# Minibinder variants against a mycothiol-dependent maleylpyruvate isomerase domain protein

The target, a mycothiol-dependent maleylpyruvate isomerase metal-binding domain-containing protein from Pseudonocardiaceae (possibly a single domain of it): MAGMDKQTLMERAAAGAHAVVRNVKPDMYDRPTPCADWDVRTLANHLTHWSAVVSERTARKLPVPADGSEAEGTDYAAEADWPEFFAERLDRAVGAWGAPGAWEGESVMASDPRPADFIGKMLYGELVLHGWDLAKATGQDFDIDPDLAKAALADAEEIAVMAREWAAFGAEVRVPDDASTVDRLLAVTGRDPNWRP

The starting minibinder, 79 residues long: SGSEVFLYHAILIFDSLEKAVDAGEISRKEYDDFRKFMRFEASSLSAEPSIAKVKKVLAKVKEEYGGTVFYDIVKRVFQ

The site included a hydrophobic surface formed by the target's Phe118, Met122, Met162 and Trp166, along with Trp50 and the charged Glu72, Asp112, Arg114 and Glu165. The binder laid its first helix across this surface, while its second helix met the target's Glu165 and Trp166. All structures and binding effects described here were inferred by computation, and none was measured. Each design added one binder mutation to the best design so far and was compared with it.

1. The first design had methionine in place of Arg39, a second-helix residue that formed a salt bridge with the target's Glu165 and rested against Trp166. The mutation was predicted to be damaging and was dropped. The model could not place this variant reliably, so its contacts were unknown. Methionine is long but uncharged, which makes the loss of the salt bridge a plausible cause.

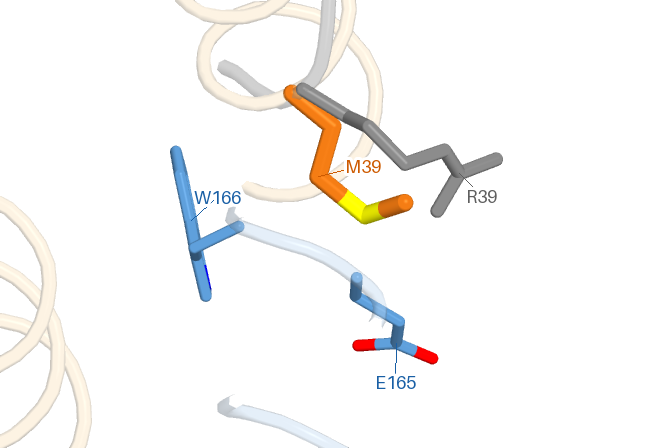
Methionine in place of Arg39 near target Glu165 and Trp166, with the old side chain gray, the new one orange and target residues blue. Only one of the repeated predictions is pictured each time, with dashes for its possible hydrogen bonds; the text goes by what most predictions agree on, which may be fewer bonds.

2. Serine went in place of Val5, which lay in the first helix against the target's Trp50. By the model, this design was less likely to bind, and valine stayed. No dependable binding arrangement emerged. A small hydroxyl side chain would presumably cover the tryptophan ring less well than the methyl groups of valine.

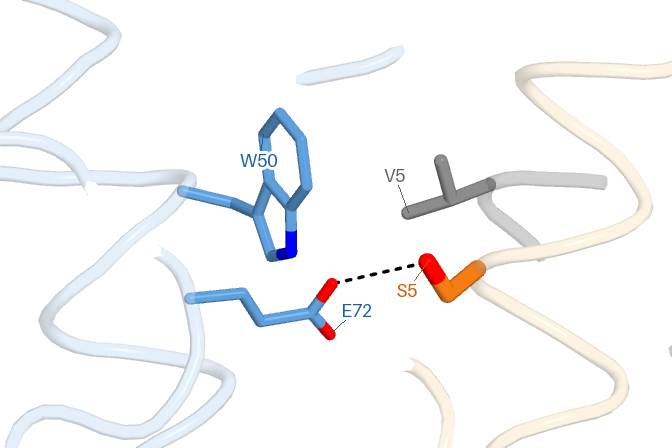
Serine in place of Val5, shown with target Trp50 and Glu72.

3. Leucine was put in place of Tyr8, whose ring reached from the first helix to the target's Met109, Arg114, Phe118, Ile119 and Met122. The change was predicted to be tolerated, with no clear benefit, so it was not kept. Leucine still touched Phe118 and Met122 and had a backbone hydrogen bond with Arg114, while binder Ser46, Pro49 and Ser50 picked up contacts with target Asp37 or Glu72. An aromatic ring was apparently dispensable, although those added contacts may have compensated for it.

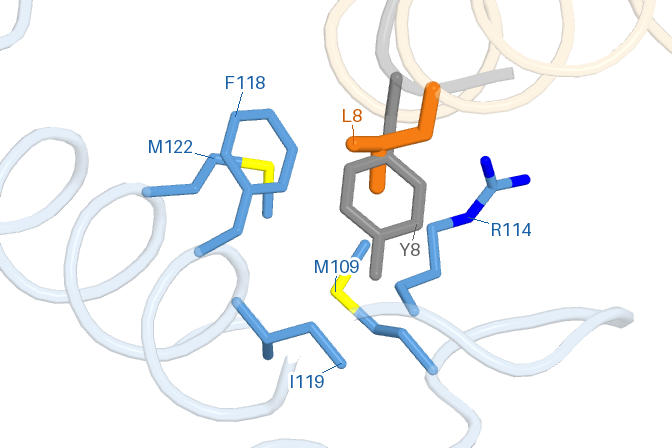
Leucine in place of Tyr8 among target Met109, Arg114, Phe118, Ile119 and Met122.

4. This design carried threonine in place of Ser1, the binder's N-terminal residue, which only grazed the target's Cys35, Trp38, His130, Ala167 and Ala168. The model found it about as likely to bind, and the starting sequence remained the best design so far. Threonine formed a hydrogen bond to the backbone of Ala167. Such a bond may be worth little at a chain end, where mobility and water both work against it.

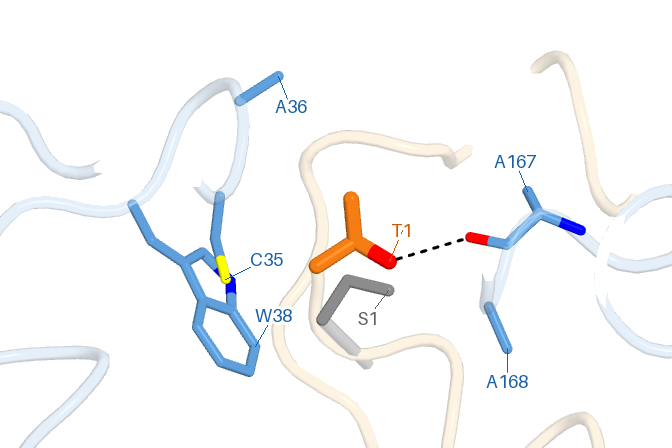
Threonine in place of Ser1, with target Cys35, Trp38, Ala167 and Ala168.

5. Methionine was introduced in place of Ala10, a first-helix residue in contact with the target's Trp166. This was predicted to be strongly advantageous, and the variant became the best design so far. Methionine met the same tryptophan, but the binder shifted on the target. Binder Glu4 gained packing with target Met122 and Phe169 and a backbone hydrogen bond with Glu126, and gave up its bond to His130. Binder Ser3 left target Ala168, and binder Phe6 left Trp166. The larger hydrophobic side chain probably covered the indole ring more fully, and the reseating of the binder may also have helped.

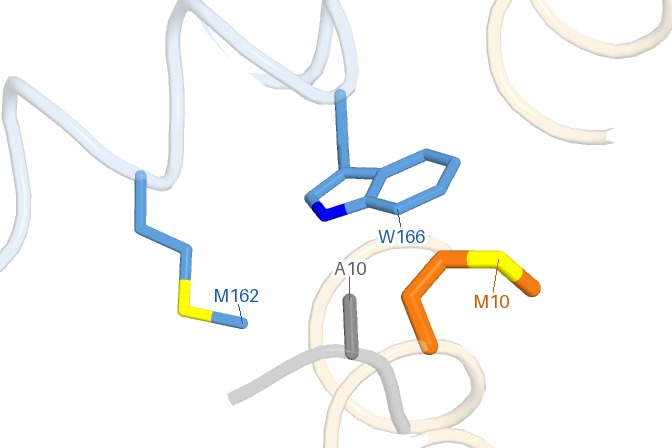
Methionine in place of Ala10 beside target Met162 and Trp166.

6. With Met10 carried forward, valine was tried in place of Tyr8, which still contacted the target's Met109, Arg114, Phe118, Ile119 and Met122. The result was far less likely to bind, by the model, and was discarded. Valine touched Met109, Phe118 and Met122 but missed Arg114 and Ile119. Binder Leu12, Ala47 and Glu48 also lost contacts, though binder Pro49 gained one with target Trp38. Since leucine had been tolerated in the starting design, valine was probably too short, and its branching next to the backbone may have suited the helix poorly.

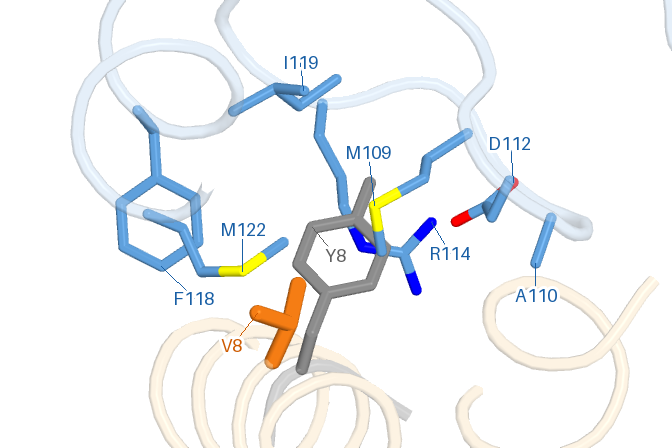
Valine in place of Tyr8, with target Met109, Arg114, Phe118, Ile119 and Met122.

7. Phenylalanine stood in place of Ser46, a binder loop residue that just brushed the target's Trp38. The prediction was that this would be damaging, so serine was retained. The new ring made no more than glancing contact with Trp38. Elsewhere, binder Ser1 gained a hydrogen bond to the backbone of target Thr189, and binder Leu7 reached target Ile159. These contacts did not explain the decline, though a bulky hydrophobic group with little to lie against may have been a liability.

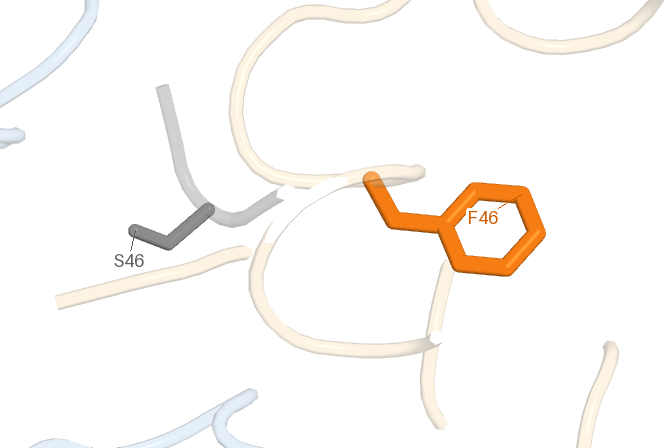
Phenylalanine in place of Ser46, with the old binder laid onto the new pose and no target residue near enough to draw.

8. Aspartate was set in place of Glu4. This first-helix residue lay against the target's Met122, Glu126 and Phe169, and had a backbone hydrogen bond with Glu126 despite their like charges. The mutation was predicted to be severely damaging and was not adopted. Aspartate kept the Met122 contact, the backbone bond and the nearby like charge, but no longer packed with Glu126 or Phe169. Binder Leu12, Ala47 and Glu48 lost contacts too, while binder Leu7 gained target Ile159. Shortening the side chain seemingly sacrificed packing without relieving the repulsion.

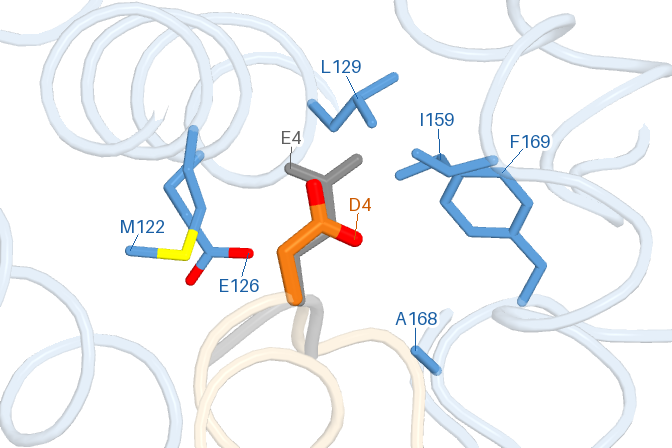
Aspartate in place of Glu4 near target Met122, Glu126, Ile159 and Phe169.

9. Alanine was used in place of Asp15, which formed a salt bridge from the first helix to the target's Arg114. By the model, binding became much less likely, and aspartate stayed. The variant's position on the target was too uncertain for contacts to be read. Alanine cannot pair with arginine, so the result suggested that this salt bridge helped to anchor the helix.

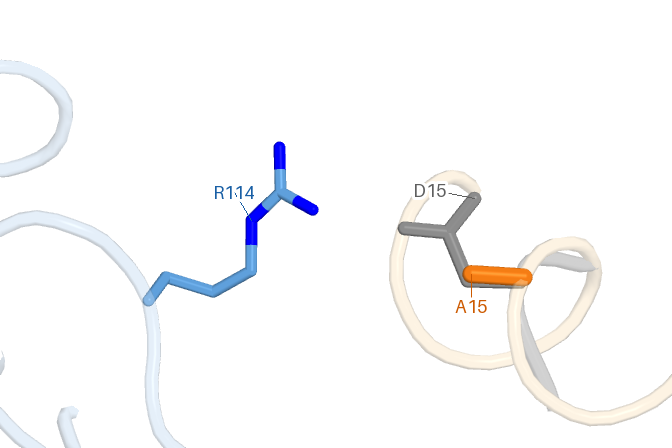
Alanine in place of Asp15 with target Arg114, the variant laid onto the earlier design's pose.

10. Next came isoleucine in place of Leu7, a first-helix residue nestled among the target's Met162, Ala163, Trp166 and Ala168. It was predicted to be damaging and was set aside. Isoleucine touched the same residues, and binder Tyr8 added a hydrogen bond to the backbone of target Met109 and a contact with Ala110. The contacts therefore offered no explanation. Isoleucine's branch sits closer to the backbone, which may have fitted the pocket or the helix less comfortably.

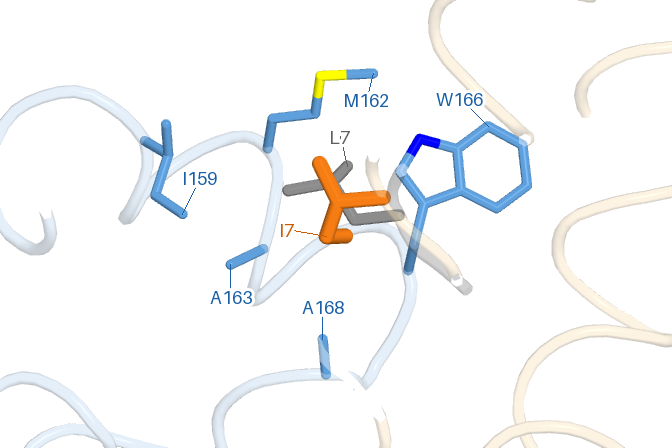
Isoleucine in place of Leu7 among target Ile159, Met162, Ala163, Trp166 and Ala168.

11. Lysine went in place of Val54, a third-helix residue with no consistent contact with the target. The model judged this design more likely to bind, making it the best design so far. Lysine formed a salt bridge with the target's Glu72. In addition, binder Ser1 bonded to the backbone of target Thr189, binder Leu7 touched target Ile159, and the backbones of binder Ala47 and target Asp37 formed a hydrogen bond. The likely reason was that a long, positive side chain could reach a carboxylate that valine could not.

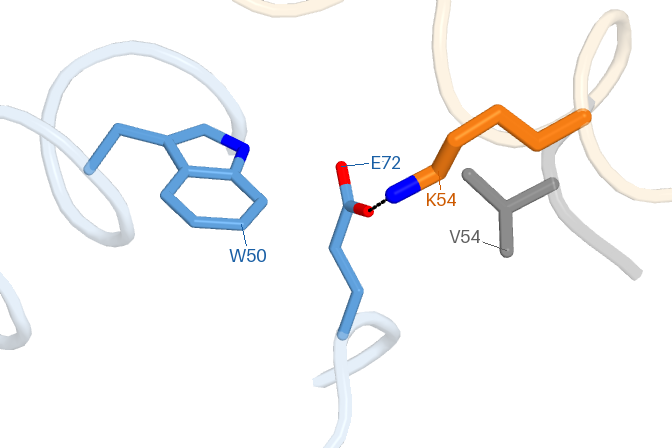
Lysine in place of Val54, shown with target Trp50 and Glu72.

12. In the binder now carrying Met10 and Lys54, isoleucine was put in place of Ala42, which touched the target's Trp166 from the second helix. The mutation was predicted to be tolerated but no better, and alanine was kept. Isoleucine also touched Trp166. New packing between binder Val5 and target Met122, and between binder Ala47 and target Ala36, came with the loss of hydrogen bonds from binder Ser3 and Ala47. These gains and losses may have roughly cancelled.

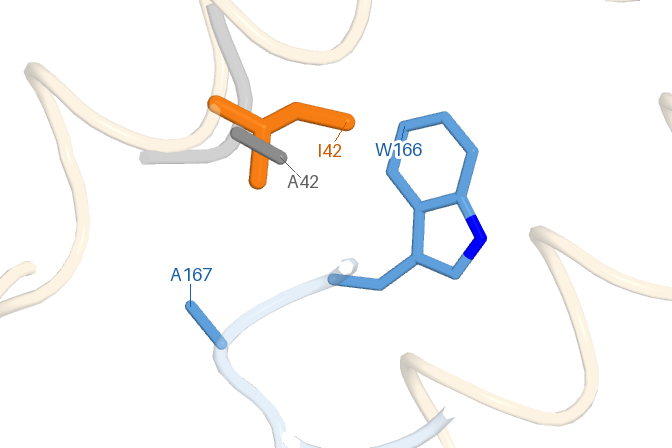
Isoleucine in place of Ala42 beside target Trp166 and Ala167.

13. This design had serine in place of Ile51, which leaned on the target's Glu72 from the third helix. A heavily damaging effect was predicted, so isoleucine remained. Serine still touched Glu72 and bonded to its backbone, and binder Ser16 gained a hydrogen bond to target Asp112. However, binder Ser3 lost its bond to target Glu126, and binder Ala47 and Pro49 each lost a contact with target Asp37. Isoleucine's hydrophobic bulk may have supported the neighboring binder loop in a way that a hydrogen bond could not.

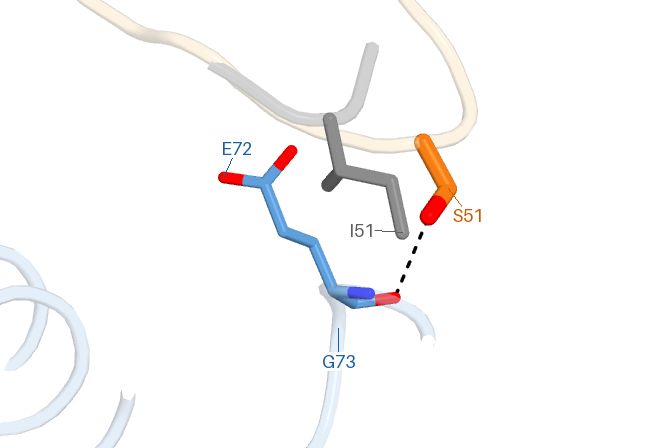
Serine in place of Ile51 near target Glu72 and Gly73, with the old binder laid onto the new pose.

14. Leucine was tried in place of Glu4, which by then contacted the target's Ile159 as well as Met122, Glu126 and Phe169. By the model, binding was about equally likely, and the mutation was not carried forward. Leucine lay against Met122, Gly125, Glu126 and Phe169 and preserved the backbone hydrogen bond, while binder Leu7 lost target Ile159. Taken with the aspartate result, this suggested that filling the space mattered more than carrying a negative charge. Leucine presumably supplied nonpolar surface that aspartate lacked.

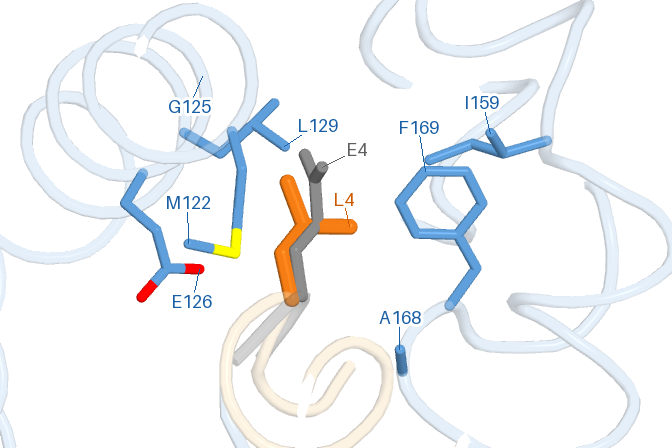
Leucine in place of Glu4, with target Met122, Gly125, Glu126, Ile159 and Phe169.

15. Methionine was introduced in place of Ser1, which at this stage bonded to the backbone of the target's Thr189 and touched Arg191. The variant was less likely to bind, according to the model, and was dropped. Methionine spread over target Cys35, Phe169, Gly190 and Arg191 but lacked the Thr189 bond. Binder Gly2 and Ser16 gained hydrogen bonds, while binder Leu7 and Ala47 each lost a contact. Given the earlier tolerance of threonine, a small hydroxyl side chain seemed to suit this terminus better than a long hydrophobic one.

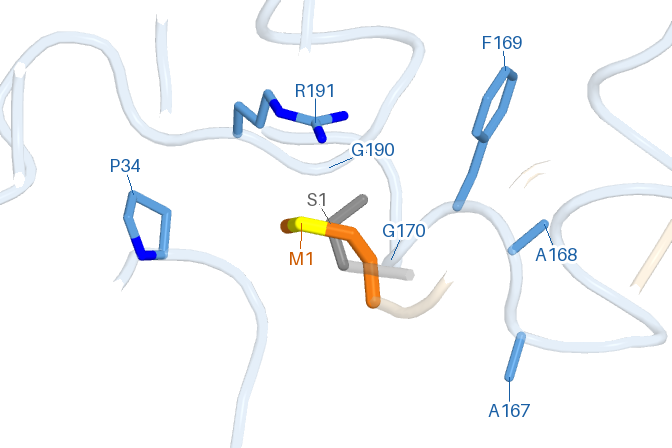
Methionine in place of Ser1 near target Phe169, Gly190 and Arg191.

16. Isoleucine stood in place of Met10, which rested on the target's Trp166. The exchange was predicted to be tolerated, with essentially no change, so methionine stayed. Isoleucine maintained the tryptophan contact. This implied that the earlier gain over alanine came from hydrophobic bulk and did not depend on methionine's sulfur or flexibility.

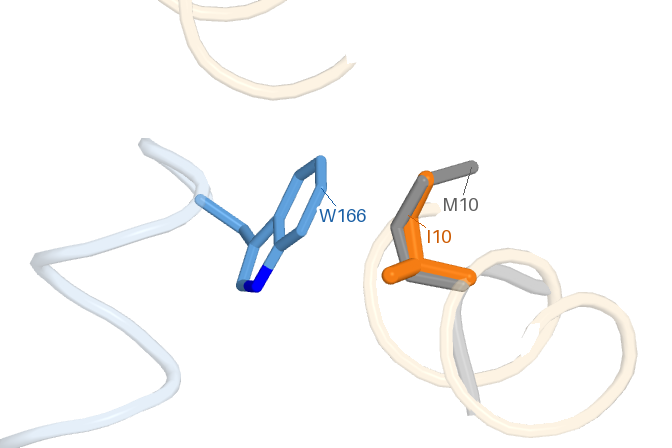
Isoleucine in place of Met10 beside target Trp166.

The best design overall was design 11, with methionine in place of Ala10 and lysine in place of Val54. By the model, it was far more likely to bind than the starting design, and its interface was predicted with confidence.

Its sequence: SGSEVFLYHMILIFDSLEKAVDAGEISRKEYDDFRKFMRFEASSLSAEPSIAKKKKVLAKVKEEYGGTVFYDIVKRVFQ

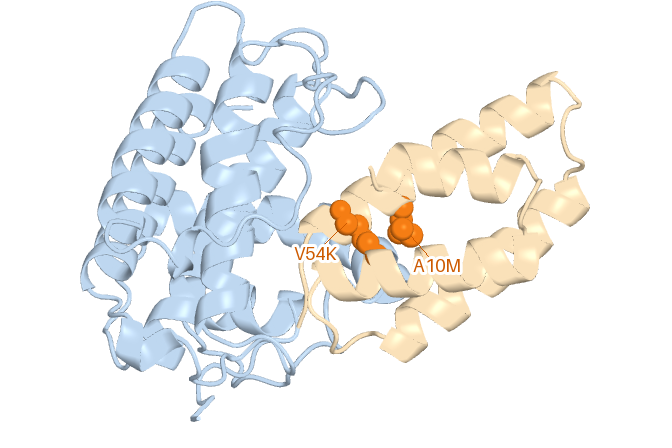
The whole final complex, with the target pale blue, the binder pale orange and the side chains of binder Met10 and Lys54 as orange spheres.

The predictions favored a binder whose first helix filled the target's hydrophobic surface. They preferred a sizeable nonpolar side chain at position 10, methionine or isoleucine, against target Trp166, with leucine at position 7 beside it and valine at position 5 against target Trp50. Position 8 took tyrosine or leucine against target Phe118 and Met122, and position 4 took glutamate or leucine against target Met122 and Phe169.

Around that core, they favored complementary charges: binder Asp15 with target Arg114, binder Arg39 with target Glu165, and binder Lys54 with target Glu72, alongside the bulk of binder Ile51. They argued against removing the charge at positions 15 or 39, and against aspartate at 4, serine at 5 or 51, isoleucine at 7 and valine at 8. Large hydrophobic side chains at loop positions 1 and 46 were also disfavored, and at both the model preferred the small, polar serine.